The target is a bacterial HMA (heavy-metal-associated) domain-containing protein. The site on it combines parts of two helices with their neighbouring loops, offering a small nonpolar patch bordered by charged side chains and exposed backbone.

The target's sequence is: MTKIAVPDMMCENCVKRITNALTEADLKFSVSLEEKTVTIDGCENCVKTAVSELEDLGFTPEIP

We start from this helical minibinder of 84 residues: GLPSPKVALAIKIAKRQVNKDPELLIDKAEAMLKEFTVDEIEEARELVDEAIRREAGEELAEKVIKKLDDVFDKALEEAEKREQ

Structure prediction before any mutation:
Amino acid sequence: MTKIAVPDMMCENCVKRITNALTEADLKFSVSLEEKTVTIDGCENCVKTAVSELEDLGFTPEIP
Amino acid sequence: GLPSPKVALAIKIAKRQVNKDPELLIDKAEAMLKEFTVDEIEEARELVDEAIRREAGEELAEKVIKKLDDVFDKALEEAEKREQ
């Protein structure tokens, strides 16, 4: 499992946009507004897809 | 000098978000400013407006700045209450 920090995840609408995008990408994930993280359950390619989706939404994910 | 870390993040959000999803920019601003001091809100207002004018076309920038003006006014009022 890989945690992606998303420091500009500030609100419930942020969580909704992220959840919708990652669900449509058919990823296994969880979102924590409190931690400002997205956790991906999957391979390195799944993590890369998640980062790309977050960037497309205008977020600033921190890439490990 | 350089803006505080909180204000720097607000500027970064405005630059990245205004052309992609301006309504989400407004939502992020509302949530973020609840944690700002009066001084940080006053500093951020001017710098965020400038960032938006540089990143967006005139029509979009004016629309977003007008909506953010209400957000900043409300945030400043609430911060003043907290600080007395």
């Amino acid at each position: 499992m890989t945690k992606i920090a998303v420091p500009d995840m500030m609100c419930e609408n942020c969580v909704k946009r992220i959840t919708n995008a990652l669900t449509e990408a058919d990823l296994k994930f969880s979102v924590s507004l409190e931690e400002k993280t997205v956790t991906i359950d999957g391979c390195e390619n799944c993590v890369k897809t998640a980062v790309s989706e977050l960037e497309d939404l205008g977020f600033t994910p921190e890439i490990p | 000098g350089l803006p505080s870390p909180k204000v720097a993040l607000a500027i970064k959000i405005a630059k990245r978000q205004v052309n992609k999803d301006p309504e989400l920019l407004i939502d992020k601003a509302e949530a973020m400013l609840k944690e700002f001091t009066v001084d940080e809100i006053e500093e951020a207002r001017e710098l965020v407006d400038e960032a938006i004018r540089r990143e967006a076309g005139e029509e979009l920038a004016e629309k977003v700045i007008k909506k953010l003006d209400d957000v900043f006014d409300k945030a400043l009022e609430e911060a003043e209450k907290r600080e007395q």

All structures and binding effects here are predictions, and experiments might show something different.

The binder's first helix runs past the target's Asp8, Met10, Leu57, Gly58 and Thr60. In the following loop, binder Asp21 pairs with target Arg17. The second helix sets Leu24 and Lys28 against the target's Cys14 and Phe59, and Ala31 and Met32 against its Met10. Every substitution is made in the binder, on the best design so far, which we call the incumbent.

Does changing aspartate 21 to tryptophan and alanine 31 to isoleucine hurt binding? Yes, predicted binding falls sharply. Asp21 forms a salt bridge with target Arg17 and Ala31 rests on target Met10, whereas the new design has no reliable placement. The lost charge or the added bulk could be responsible.

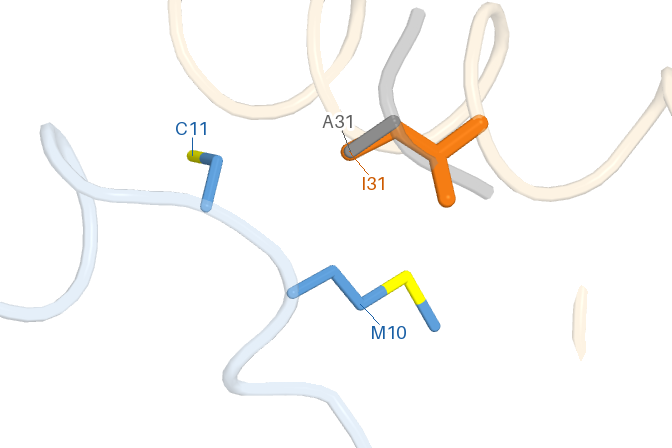
Alanine 31 to isoleucine, with the old side chain in gray, the new one in orange, and target Met10 and Cys11 in blue. In every panel, a dashed line is a polar contact in that particular model; a bond that most other predictions lack is treated as absent in the text.

Can you tell whether glutamine 17 to phenylalanine, lysine 20 to arginine, leucine 24 to valine and alanine 31 to leucine improve or worsen binding? They worsen it greatly in the prediction, leaving the pose uncertain. Phenylalanine cannot reproduce Gln17's hydrogen bond to the backbone of target Leu57. Valine may also be too short to reach Leu24's partners, the target's Asn13, Cys14, Arg17 and Phe59.

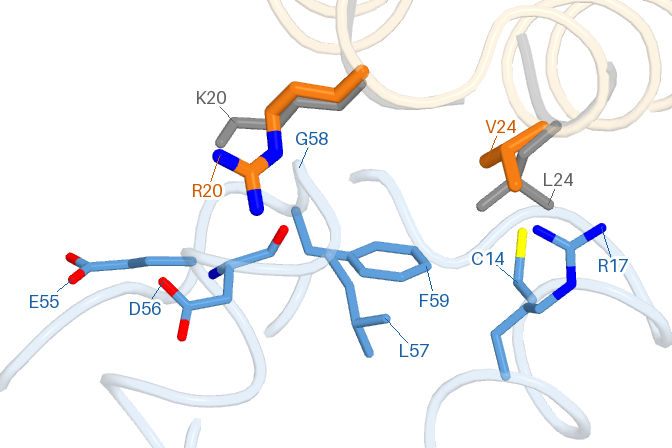
Lysine 20 to arginine and leucine 24 to valine, overlaid on the earlier pose near target Cys14, Arg17, Gly58 and Phe59.

Can we order isoleucine 13 to methionine, glutamine 17 to asparagine, leucine 24 to phenylalanine and methionine 32 to glutamine without worry? No, we expect a large loss of binding. No dependable complex emerges. Shorter asparagine may miss the backbone of target Leu57, and phenylalanine may crowd the leucine's spot, while the packing of Ile13 on target Asp8 and Met32 on target Met10 is also at risk.

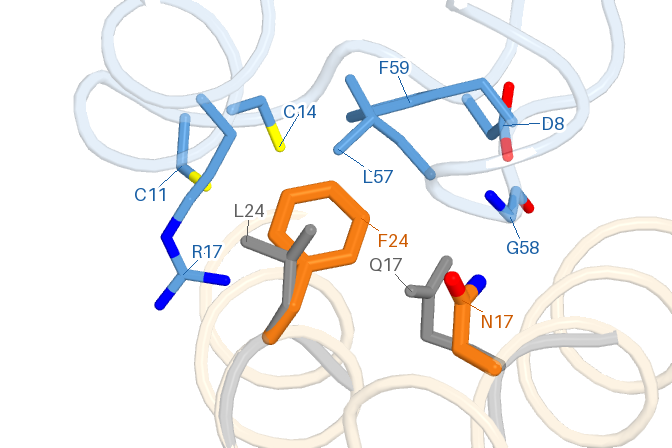
Leucine 24 to phenylalanine and glutamine 17 to asparagine, overlaid on the earlier pose near target Cys14, Arg17, Leu57 and Phe59.

Proline 5 to glutamate with leucine 9 to methionine: keep or toss? Keep; predicted binding improves, and this becomes the incumbent. Where Leu9 touches target Met10, Met9 lies against target Pro7, and binder Lys20 leaves target Gly58. Position 5 makes no lasting contact either way. Flexible methionine may suit this edge of the site, but we cannot credit either substitution alone.

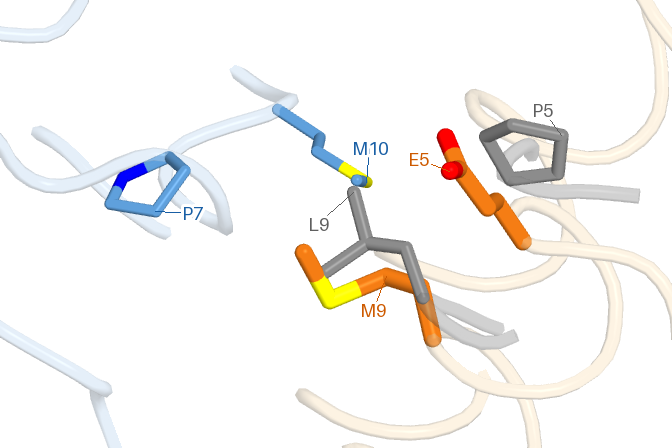
Leucine 9 to methionine and proline 5 to glutamate, with target Pro7 and Met10.

Does changing lysine 12 to threonine and aspartate 21 to tyrosine hurt? No, computed binding is essentially unchanged, so the incumbent stays. Position 12 lets go of target Thr60, and Tyr21 trades the salt bridge for packing on target Arg17 and Leu57. Binder Lys20, Asp27 and Lys28 gain packing on target Gly58, Cys11 and Asp8 respectively, while binder Arg16 loses a hydrogen bond to the backbone of target Phe59. Gains and losses seem to cancel.

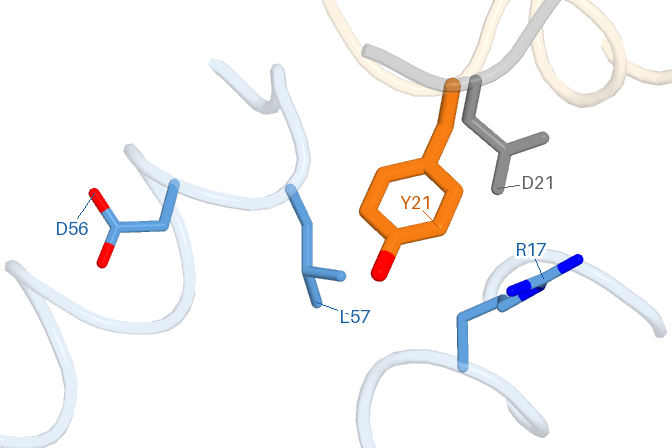
Aspartate 21 to tyrosine, with target Arg17, Asp56 and Leu57.

Do proline 3 to leucine and lysine 12 to asparagine improve or worsen binding? They improve it, as modelled, and both pass into the incumbent. Asn12 gives up the lysine's contact with target Thr60, and position 3 has no regular partner before or after. The contacts do not explain this gain.

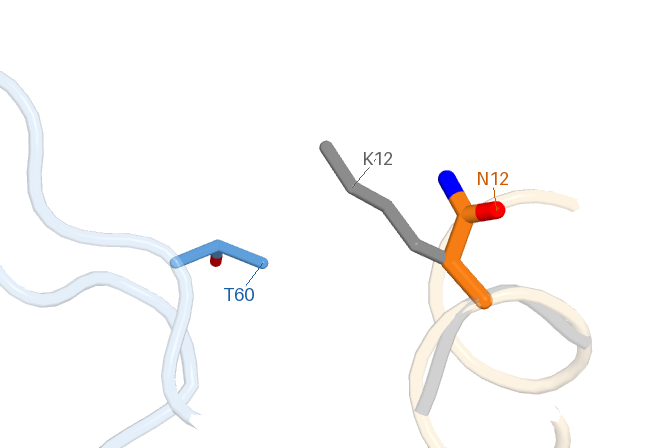
Lysine 12 to asparagine, with target Thr60.

Can we safely order arginine 16 to asparagine, leucine 24 to methionine, lysine 28 to alanine and alanine 31 to methionine? No, binding is predicted to drop steeply, with no clear pose. Lys28 does two jobs: its charged tip pairs with target Asp8, and its chain lies on target Met10, Cys14 and Phe59. Alanine has neither the charge nor the reach. That is a plausible cause, although the other three substitutions also alter contact residues.

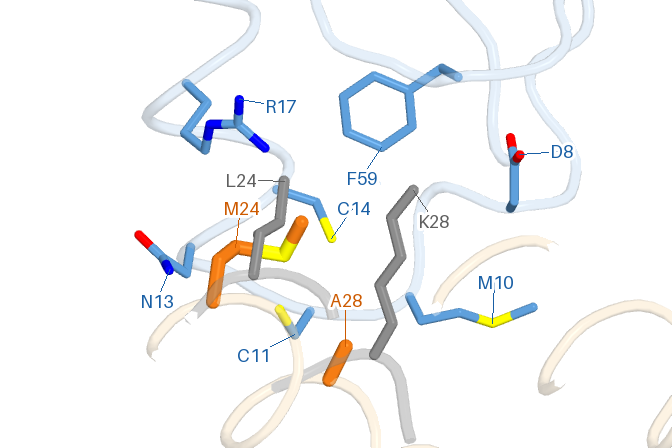
Leucine 24 to methionine and lysine 28 to alanine, with target Asp8, Met10, Cys14 and Phe59.

Isoleucine 13 to valine, glutamine 17 to tryptophan, lysine 20 to tyrosine and aspartate 21 to leucine: keep or toss? Toss; modelled binding is far worse. In the incumbent, Gln17 and Lys20 hydrogen bond to the target's backbone at Leu57 and Glu55, and Asp21 holds its salt bridge. Bulky rings and a nonpolar leucine probably serve this polar rim poorly, though the new pose is too doubtful to tell us.

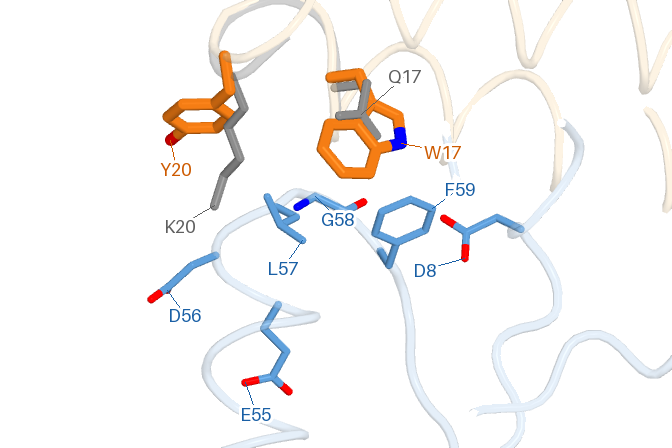
Lysine 20 to tyrosine and glutamine 17 to tryptophan, overlaid on the earlier pose near target Glu55, Leu57 and Gly58.

Do lysine 20 to methionine, glutamate 23 to isoleucine, leucine 24 to glycine and aspartate 27 to serine hurt binding? Yes, severely, according to the prediction, and the binder finds no definite position. Glycine removes Leu24's packing side chain and may loosen the helix. Hydrogen bonds from Lys20 to the backbone of target Glu55 and from Asp27 to target Asn13 may go too. Glu23 has no stable contact to lose.

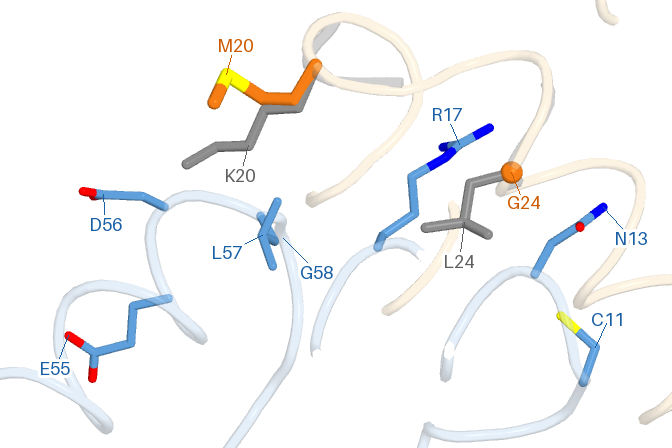
Leucine 24 to glycine and lysine 20 to methionine, overlaid on the earlier pose near target Asn13, Arg17 and Glu55.

Can you tell whether glutamate 42 to arginine and lysine 66 to glutamate improve or worsen binding? Neither; the prediction looks neutral, and the incumbent stays. These positions, in the third and fourth helices, do not engage the target with either charge, which probably explains their tolerance.

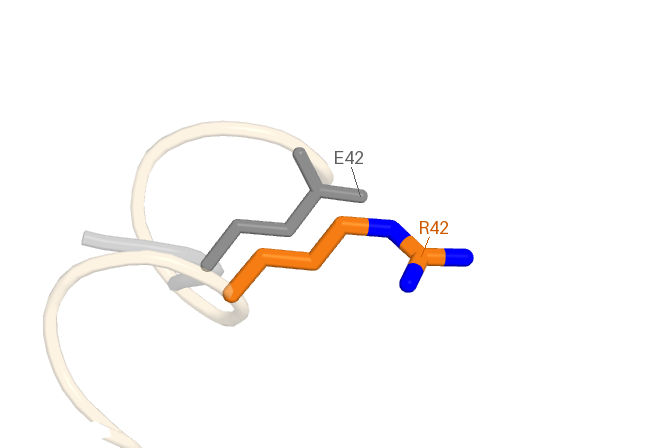
Glutamate 42 to arginine, with no target residue close enough to draw.

Can we order lysine 20 to tyrosine, aspartate 21 to alanine, leucine 24 to methionine and lysine 28 to valine without losing binding? No, expected binding is much weaker. The charges that pair with target Arg17 and Asp8 both disappear, and both side chains covering target Cys14 and Phe59 change shape. No trustworthy pose remains, perhaps because so many supports go together.

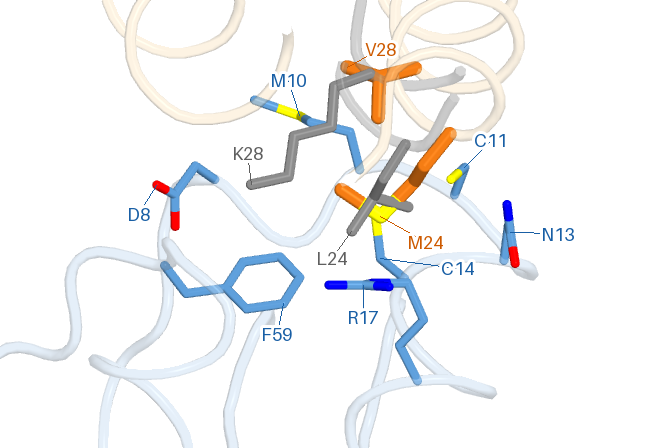
Leucine 24 to methionine and lysine 28 to valine, with target Asp8, Cys14, Arg17 and Phe59.

Glutamine 17 to histidine, aspartate 21 to isoleucine, glutamate 23 to serine and aspartate 27 to asparagine: keep or toss? Toss; computed binding worsens greatly. Gln17, Asp21 and Asp27 make polar links to target Leu57, Arg17 and Asn13, and their replacements cannot be placed with confidence. Removing three negative charges from the stretch that meets the target's arginine may contribute.

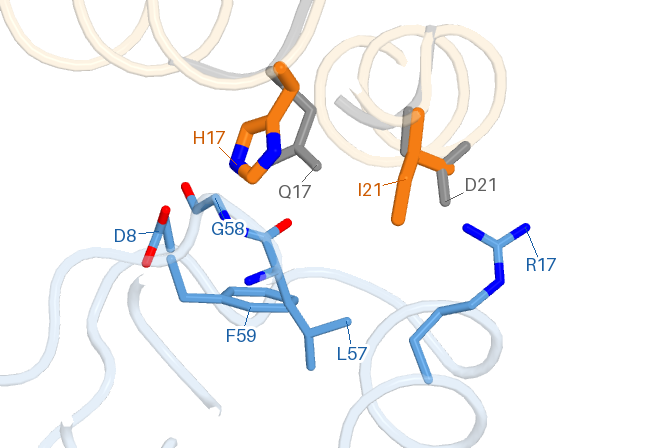
Glutamine 17 to histidine and aspartate 21 to isoleucine, overlaid on the earlier pose near target Arg17 and Leu57.

Does changing alanine 29 to tyrosine and arginine 54 to glutamate hurt? No, predicted binding holds steady, and we retain the incumbent. Neither position has a persistent target contact before or after. Ala29 directly follows Lys28, but a helix turns about a hundred degrees per residue, so the large ring presumably points away from the site.

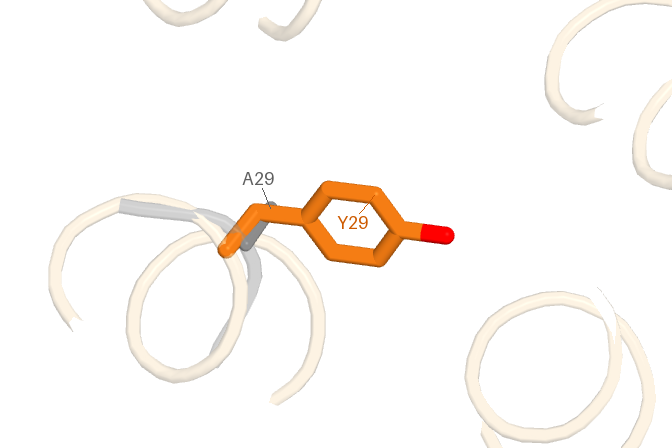
Alanine 29 to tyrosine, with no target residue near enough to show.

Do aspartate 21 to asparagine and alanine 31 to methionine improve or worsen binding? They worsen it markedly, as modelled, and the complex becomes ill defined. Asparagine cannot form the salt bridge with target Arg17, and methionine may crowd target Met10 where alanine fits. The Tyr21 design manages without that bridge, which casts suspicion on position 31, but tyrosine adds packing that asparagine may not.

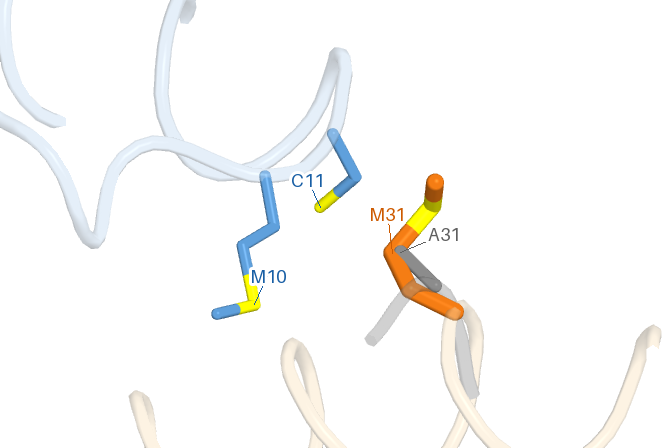
Alanine 31 to methionine, with target Met10 and Cys11.

Can we order isoleucine 13 to tyrosine, lysine 20 to arginine, aspartate 21 to asparagine and leucine 24 to valine without concern? No, we expect far poorer binding. Tyrosine may be too large where Ile13 meets target Asp8, while Asn21 and Val24 could both loosen the hold on target Arg17. Without a credible pose, these remain inferences.

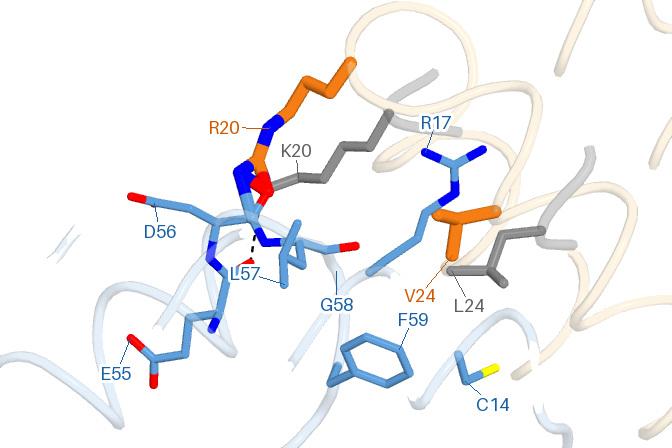
Leucine 24 to valine and lysine 20 to arginine, with target Cys14, Arg17, Glu55 and Phe59.

Leucine 2 to proline, lysine 20 to arginine, glutamate 42 to arginine and lysine 67 to glutamate: keep or toss? Keep; predicted binding improves, and all four enter the incumbent. Arg20 exchanges the lysine's hydrogen bond to the backbone of target Glu55 for packing against target Gly58, and binder Lys28 gains a hydrogen bond to the backbone of target Asp8. Of the substituted positions, only 20 consistently touches the target, but that does not establish it as the cause.

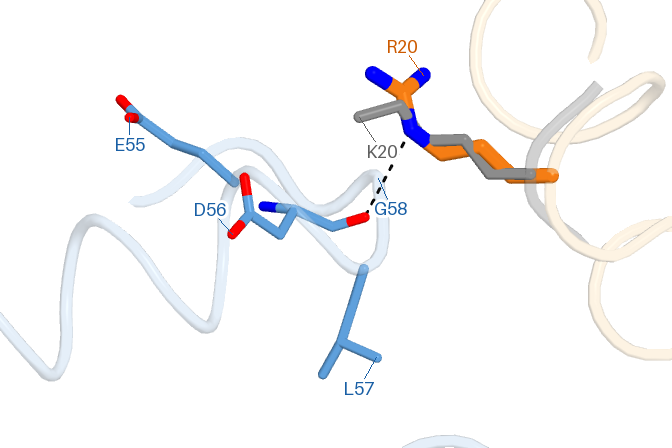
Lysine 20 to arginine, with target Glu55, Asp56, Leu57 and Gly58.

Does changing leucine 24 to valine and lysine 28 to arginine hurt binding? Yes, the computed loss is large, and the binder's placement becomes unreliable. Both substitutions preserve chemical class, so shape probably matters here. Valine is shorter and less at home in a helix, and arginine's broad tip may not match lysine's fit to the side chain and backbone of target Asp8.

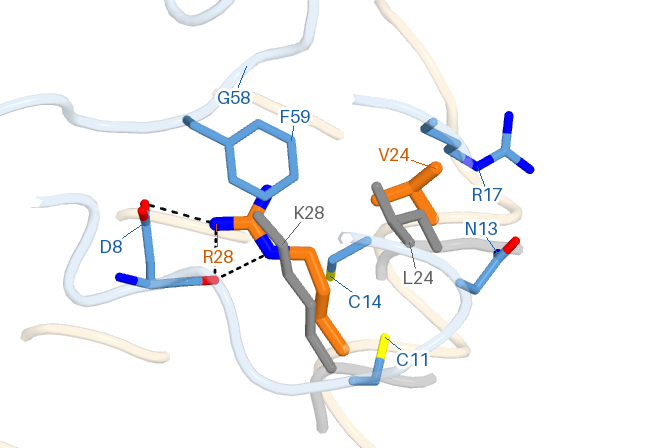
Lysine 28 to arginine and leucine 24 to valine, with target Asp8, Cys14, Arg17 and Phe59.

Can you tell whether isoleucine 13 to tyrosine and alanine 31 to isoleucine improve or worsen binding? They worsen predicted binding by a wide margin. Ile13 and Ala31 already touch target Asp8 and Met10, so larger side chains may push the surfaces apart, although no convincing pose is available to check.

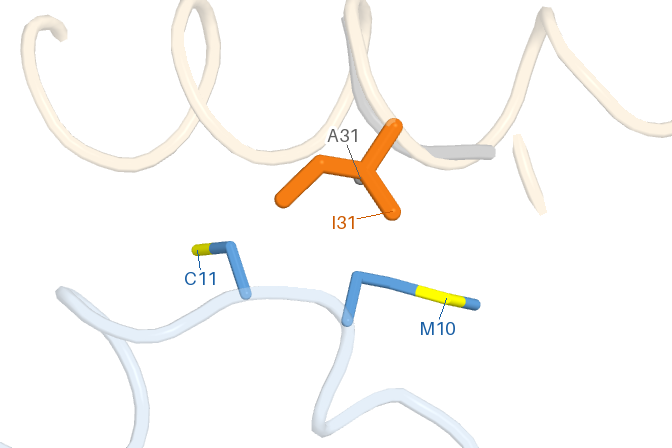
Alanine 31 to isoleucine, overlaid on the earlier pose near target Met10 and Cys11.

The best design overall carries leucine 2 to proline, proline 3 to leucine, proline 5 to glutamate, leucine 9 to methionine, lysine 12 to asparagine, lysine 20 to arginine, glutamate 42 to arginine and lysine 67 to glutamate. It is predicted to bind far better than the starting design, with a confidently modelled interface.

Its sequence is: GPLSEKVAMAINIAKRQVNRDPELLIDKAEAMLKEFTVDEIREARELVDEAIRREAGEELAEKVIKELDDVFDKALEEAEKREQ

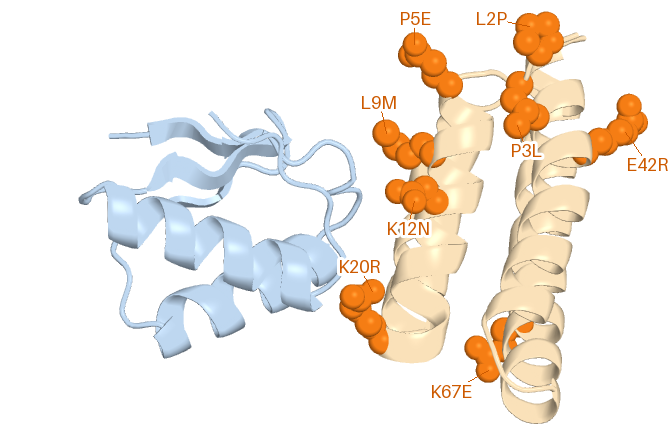
The whole final complex, with the target in pale blue, the binder in pale orange and side chains that differ from the start as orange spheres.

So what does this target want from a binder? At the centre, the predictions favor leucine at binder position 24 against target Cys14 and Phe59, and lysine at 28 to cross the same patch and pair with target Asp8. Over target Met10 they favor a small alanine at 31 beside methionine at 32, and against target Asp8, isoleucine at 13.

Around that centre they favor polar side chains: binder Arg16 and Gln17 bond to the target's backbone from Leu57 to Phe59, binder Arg20 lies on target Gly58, and binder Asp27 bonds to target Asn13. Position 21 can meet target Arg17 with aspartate's charge or, apparently, tyrosine's ring.

The predicted gains come from designs that alter the periphery and leave the centre intact. The predictions argue against adding bulk at 31, replacing 13, 17, 24 or 28 even with similar residues, and stripping several polar contacts at once. Because every design combines substitutions, these warnings are firmer for the group than for any single position.